# Nanobody changes against N-formylglutamate amidohydrolase

Target, N-formylglutamate amidohydrolase from Hyphomicrobiales: MTSPLRTSSIGLLTGGDPPPVGLHNGEASSPFLIICDHAGNAVPAALAGLGLPQSELDRHIGVDIGILGVSKGLSDHLQAPLIFQRYSRLVAECNRRLDSPSFMTPISDGTLVPANQDPAADDRQARIREIVEPYHAEISGRIDHRLAAGLPLILVSMHSFTPSLRAAPAPRPWHIGLCYHHNRHFSDLVLDELAHQRDLVIGRNEPYGVNMAEDYSVPVHGEERRLPYVEFEIRQDLIADASGQAAWAERLAPVLSAAHARLAMESGR

Starting nanobody, numbered sequentially along the chain: EVQLVESGGGLVQAGGSLRLSCVASGIDISGHSLAWYRQPPGNERDWVATIYEEITVYADSVKGRFTVSRDNAKNTLYLQMNSLEPEDTATYYCWDFDDRIWGQGTLVTVSS

Computed backbone of the complex, before any changes:
Amino acid sequence: MTSPLRTSSIGLLTGGDPPPVGLHNGEASSPFLIICDHAGNAVPAALAGLGLPQSELDRHIGVDIGILGVSKGLSDHLQAPLIFQRYSRLVAECNRRLDSPSFMTPISDGTLVPANQDPAADDRQARIREIVEPYHAEISGRIDHRLAAGLPLILVSMHSFTPSLRAAPAPRPWHIGLCYHHNRHFSDLVLDELAHQRDLVIGRNEPYGVNMAEDYSVPVHGEERRLPYVEFEIRQDLIADASGQAAWAERLAPVLSAAHARLAMESGR
Amino acid sequence: EVQLVESGGGLVQAGGSLRLSCVASGIDISGHSLAWYRQPPGNERDWVATIYEEITVYADSVKGRFTVSRDNAKNTLYLQMNSLEPEDTATYYCWDFDDRIWGQGTLVTVSS
């Protein structure tokens, strides 16, 4: 005879909340897999906007402005699957290790995040279980299936950055940055192809590099798996509307295709 | 090279005081969001305090006893620790939210 299981565990996400994992062209066959860690600014209803006004959630602290539109366009041009996170990075930062202070940051670019000031352990565990784990499980599962089939895979991580920070208001001059660490060969091929576009100010590990100790997506899915990868950071003013988003998707698709063709020639892949 | 270096740790009696320093080099920390964390022996790292401009926020366990401050001219973050108790024993780390870097840590031991 078994006791009744306790079924009243508080779930963070309810029926009114969107699922954490978004897919675009999820059934597409391609060597490219596109991921977008900061695609949305959703907040679970139970967290009451994290105690922030909507205007703060709409800032770059809450979402990579414009990047989902670029990523969907790129997915269409490449016929490549896109996996994206719908919840704000302020709720749970999918591109940080769980022990990072920035995983549930108490402050971002001068804004205190009330719901993240000394949060309860069960709140933290619910965000991990219901938001972070499903996102990375989808990515890992897709990589595993491709590799088990003996098929090549190139990881494309899509980010955007604000032209200037409240904390450091000096303008950031790069139109686009590429971010990499040790396994940088594909990023170098992409940089070579981008260099043909003379209208661009291109950053190398700008505004950020890949931090193997703090970051998650590229360290875990790209570097530790020894996959070819590239991570883009596009300046947000350039992709603020649909026209800019479409233009950047059109710009990057042939760059990625050309870099892939070069990789295949050099490595026999 | 960007780095944060803590100092000022040591052995202190319960009820005593210490002042920790975290000196930044290779970056200007003016305007940055900065924090102190601590890791008790054999335990996970715990948040202690955050500072952004004049705004300070403290963990409940240290409110009224610890004060975080900064001196932008010296590129330095401070933690003044008063009324120390044995449970304050930990390695103390500074963290820069803007550049996402840790210091090396400084050990504080509070004897009963």

All structures and binding effects here came from computation, not experiment.

## 1. S30D, Y52E, V57M, W95F

Combining S30D, Y52E, V57M and W95F made the modelled interaction much weaker. In the starting template, binder Tyr52 in CDR2 lay against target Ile107 and Gly110, binder Val57 against target Leu112 and Gln117, and binder Trp95 in CDR3 against target Pro101 and Glu214. The mutant could not be placed reliably. Putting a charge on the nonpolar Ile107 patch was one plausible cause, and shrinking the ring at 95 another.

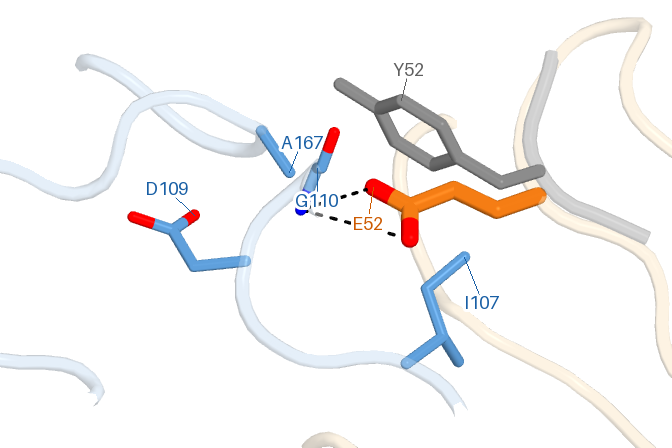
Y52E beside target Ile107, Asp109 and Gly110, with the old side chain gray, the new one orange and target residues blue. Each close-up shows one of several predicted models, with close polar atoms joined by dashes; the text counts only contacts that most of the models share.

## 2. G31R, S33I, T50E, Y52M

G31R, S33I, T50E and Y52M together were predicted to weaken binding greatly. Ser33 in the binder's CDR1 had shared target Ile107 with Tyr52, while Thr50 just grazed target Pro106 and Ile107. No clear binding mode remained. Crowding at 33, a buried charge at 50 or the missing ring at 52 could each have contributed.

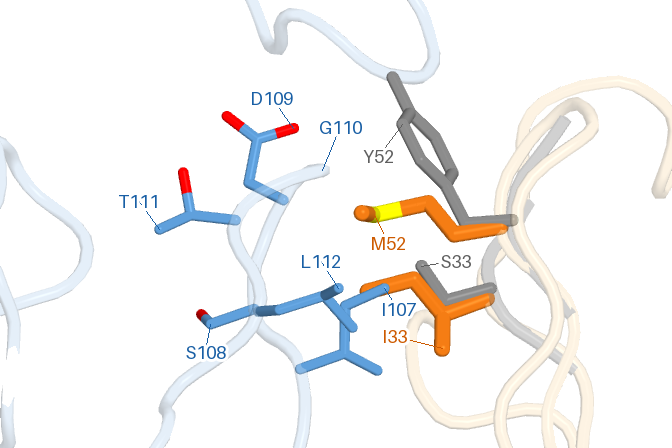
Y52M and S33I overlaid on the template's pose, near target Ile107, Gly110 and Leu112.

## 3. Y52H

Y52H left predicted binding essentially unchanged. Histidine covered target Ile107 and Gly110 as tyrosine had, suggesting that a smaller flat ring sufficed and the hydroxyl was dispensable. The template kept its tyrosine.

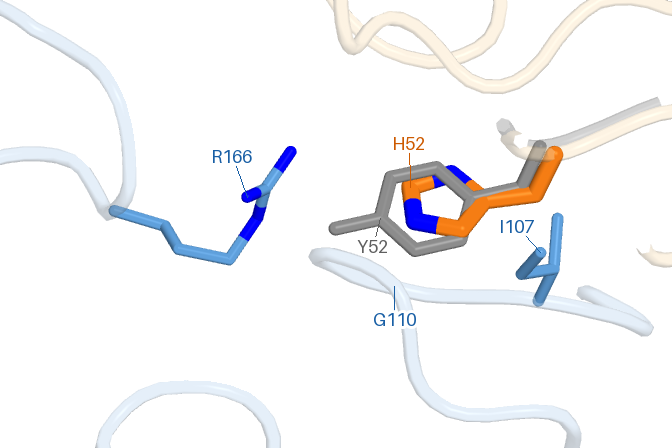
Y52H with target Ile107, Gly110 and Arg166.

## 4. F97S

With F97S, the modelled interaction got far weaker. Phe97 in the binder's CDR3 had rested on target Pro101, Pro106 and Ile107, and the mutant had no dependable placement. Proline rings make good partners for aromatic faces, and a small, polar serine probably left this hydrophobic patch uncovered.

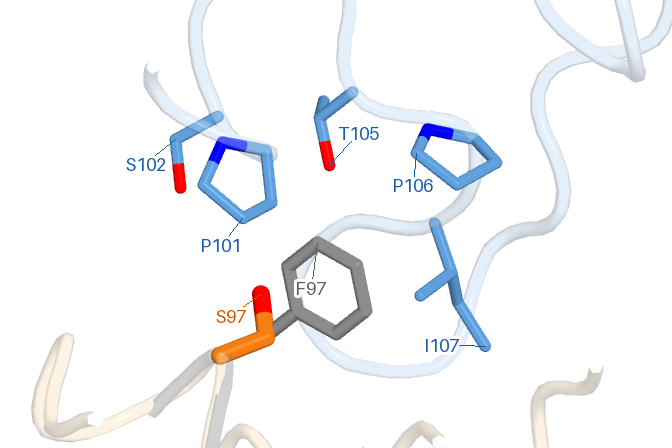
F97S overlaid on the template's pose, facing target Pro101, Pro106 and Ile107.

## 5. R100F

R100F was predicted to weaken binding. Arg100 in the binder's CDR3 had leaned on target Arg96, despite their shared positive charge, and made a backbone hydrogen bond to target Asn211. Phenylalanine removed that apparent repulsion, yet the binding geometry became uncertain. These polar surroundings, which included target Glu214 and Asp215, seemingly suited arginine better.

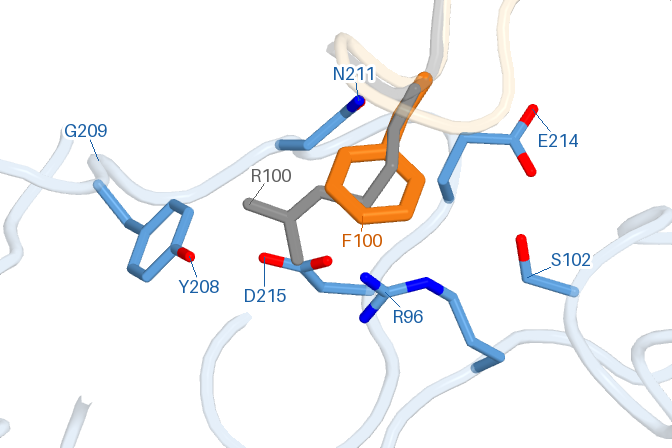
R100F among target Arg96, Asn211, Glu214 and Asp215.

## 6. T50I

T50I made the modelled interaction stronger. Where threonine had only brushed target Pro106 and Ile107, isoleucine sat against both, so a larger, wholly nonpolar side chain likely filled a gap. Binder framework Trp47 also gained contact with target Gln117 and a hydrogen bond to its backbone, although binder Ile55 eased away from target Leu112. This mutant became the template.

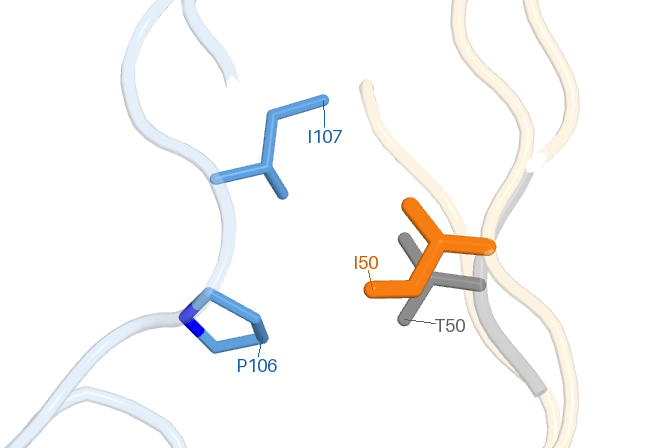
T50I next to target Pro106 and Ile107.

## 7. G31S, Y52G, F97N, R100F

Predicted binding weakened sharply with G31S, Y52G, F97N and R100F. The mutant, which had no trustworthy pose, lacked two rings that had flanked target Ile107. It also lacked Arg100, which in this template formed a salt bridge with target Asp215. The result agreed with the single changes at 97 and 100, though the blame could not be apportioned.

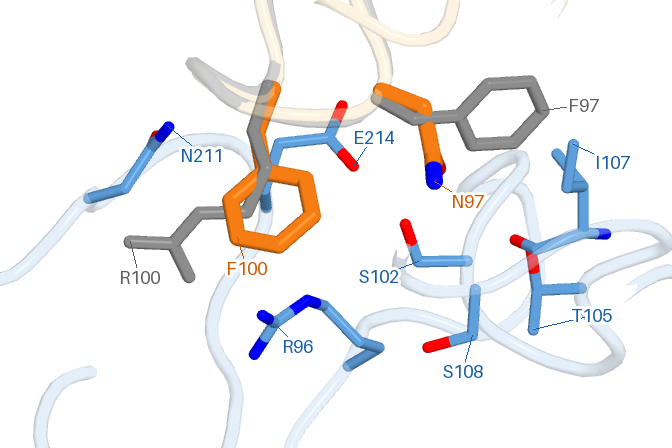
R100F and F97N overlaid on the template's pose, near target Arg96, Ile107 and Asn211.

## 8. S33W

S33W alone left the modelled interaction much weaker. The binder's small Ser33 had been tucked against target Ile107, and no convincing complex emerged with tryptophan. There was probably no room for an indole so close to the target loop, however hydrophobic its neighbor.

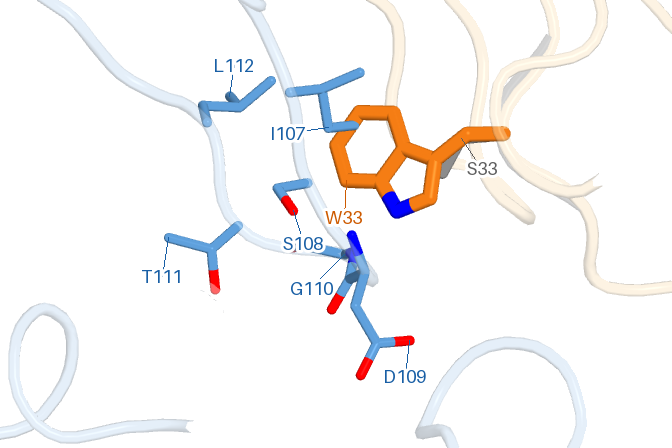
S33W overlaid on the template's pose, by the target loop from Ile107 to Leu112.

## 9. R100L

R100L was predicted to weaken binding severely. Leucine could not replace the salt bridge from binder Arg100 to target Asp215, and the mutant's position was unresolved. Two different hydrophobic replacements had now fared poorly, suggesting that arginine's charge and reach outweighed any repulsion from target Arg96.

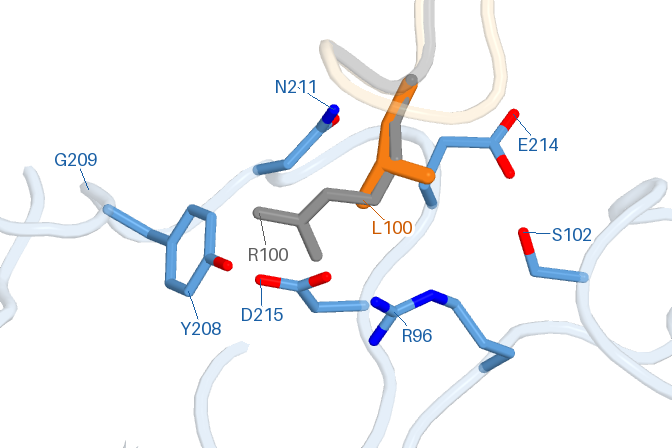
R100L overlaid on the template's pose, with target Arg96, Asn211 and Asp215.

## 10. I50F, I55M, V57T, R100P

The modelled interaction got far weaker with I50F, I55M, V57T and R100P. New contacts could not be assigned reliably. Proline removed the charge that had paired with target Asp215 and may have distorted CDR3, while phenylalanine may have overfilled the space beside target Pro106 and Ile107. Any effects of the two changes near target Leu112 were inseparable from these.

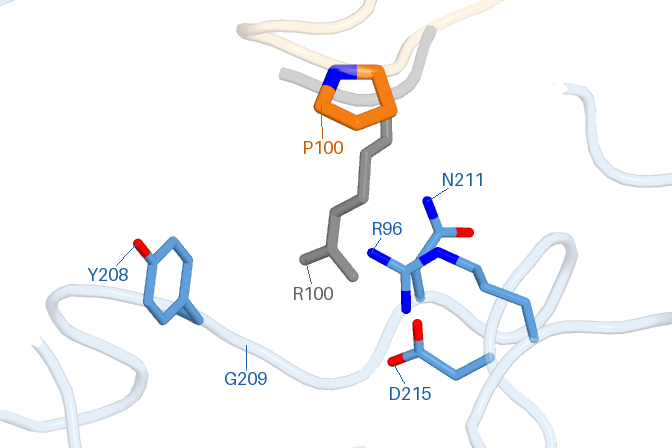
R100P near target Arg96, Gly209, Asn211 and Asp215.

## 11. S30V, S33V, Y52N, F97Y

A large weakening of predicted binding followed S30V, S33V, Y52N and F97Y. Binder Ser30 had made no consistent contact, but the other three residues had all touched target Ile107. The mutant found no well-defined pose, perhaps because it added bulk at 33, lost the ring at 52 and brought a hydroxyl to the hydrophobic patch at 97.

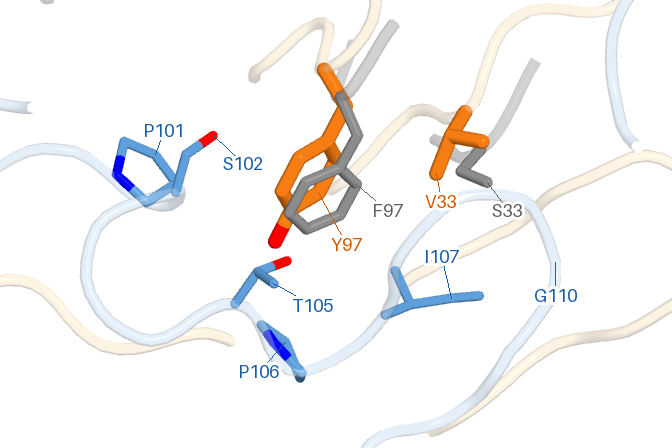
F97Y and S33V with target Pro101, Pro106, Ile107 and Gly110.

## 12. I55M

I55M was predicted to strengthen binding. Ile55 in the binder's CDR2 had scarcely reached target Leu112, whereas the longer, more flexible methionine settled against it. Restoring the contact lost in mutant 6 plausibly explained the gain. The template now carried T50I and I55M.

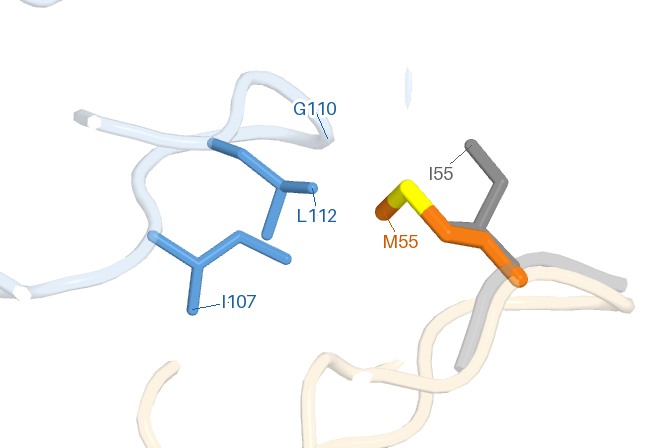
I55M alongside target Ile107, Gly110 and Leu112.

## 13. S33I, I50P, Y52N, W95I

Together, S33I, I50P, Y52N and W95I made the modelled interaction much weaker. Three binder residues around target Ile107 changed at once, along with the tryptophan on target Pro101 and Glu214, and no reliable arrangement was found. Besides the loss of two rings, proline may have disturbed the strand leading into the CDR2 loop.

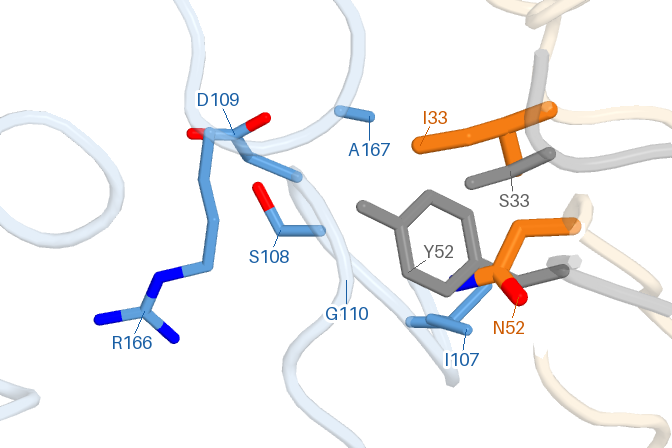
S33I and Y52N near target Ile107, Gly110, Arg166 and Ala167.

## 14. S30M, Y52W, M55I, V57L

With S30M, Y52W, M55I and V57L, the modelled interaction got much stronger. Binder Tyr52 had touched target Ile107, Gly110 and Ala167; tryptophan kept the last two and exchanged Ile107 for Arg166. Binder Leu57 retained target Leu112 and added Gln117, while the restored Ile55 held on to Leu112. Binder Met30 had no steady partner.

Elsewhere, binder Glu53 met target Ala167, and binder Arg100 gained a hydrogen bond to the backbone of target Gly209. Broader coverage by Trp52 and Leu57 was a reasonable explanation, but no change was isolated. All four were carried forward.

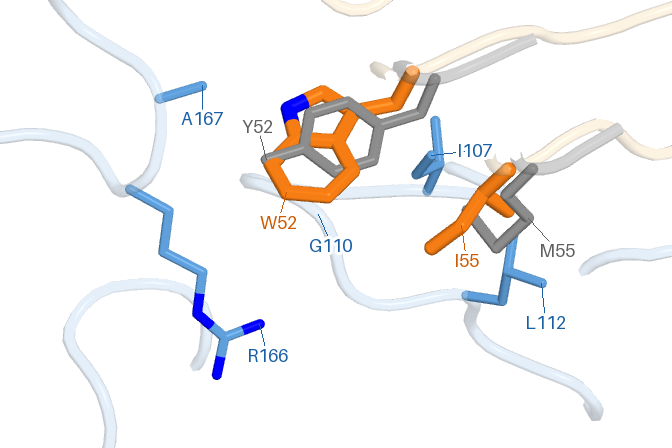
Y52W and M55I with target Gly110, Leu112, Arg166 and Ala167.

## 15. S33N, I50T, W52N, D98E

S33N, I50T, W52N and D98E were predicted to weaken binding greatly. Binder Ser33 had only skimmed target Ile107 and Gly110, as binder Asp98 had target Leu165 and Tyr208. The mutant could not be positioned with confidence. Undoing T50I and removing the indole from target Gly110, Arg166 and Ala167 probably cost packing, though the other changes may also have mattered.

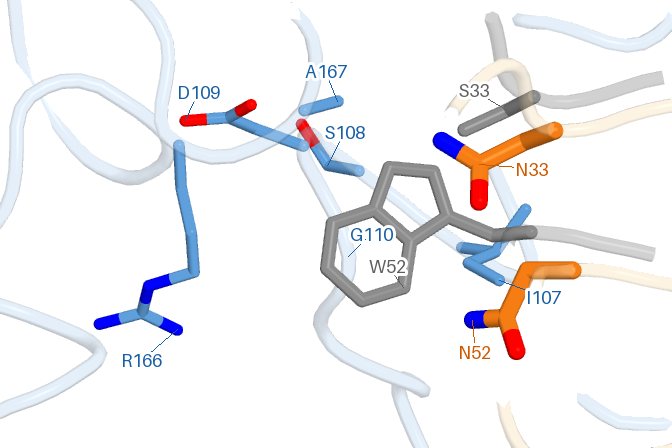
W52N and S33N beside target Ile107, Gly110, Arg166 and Ala167.

## What the predictions favored

The best design was mutant 14, with much stronger predicted binding than the start. Its net changes were S30M, T50I, Y52W and V57L.

Final sequence: EVQLVESGGGLVQAGGSLRLSCVASGIDIMGHSLAWYRQPPGNERDWVAIIWEEITLYADSVKGRFTVSRDNAKNTLYLQMNSLEPEDTATYYCWDFDDRIWGQGTLVTVSS

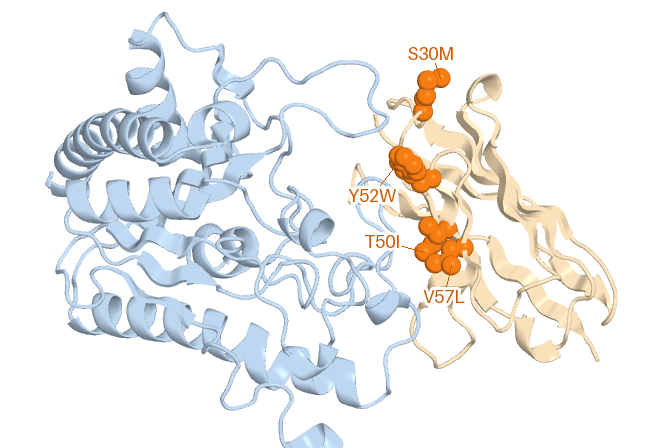
The whole final complex, with the target pale blue, the binder pale orange and side chains that differ from the start as orange spheres.

The predictions favored hydrophobic coverage of the target's loops. Binder Tyr37, Trp95, Phe97 and Trp102 surrounded target Pro101 with aromatic rings, while Phe97 and the aliphatic Ile50 covered target Pro106 and Ile107. Binder position 52 did well with a flat ring, tryptophan in the best design. Nonpolar side chains at 55 and 57 met target Leu112, with either isoleucine or methionine serving at 55, depending on the other residues.

Polar contacts completed the modelled interface: binder Arg100 with target Gly209, Asn211 and Asp215, binder Trp102 with target Glu214, and binder Trp47 with the backbone of target Gln117.

The clearest things to avoid were a very bulky residue at 33, a small polar one at 97 and hydrophobic replacements for Arg100. Nonaromatic residues at 52 also looked unfavorable, but were only tried alongside other changes.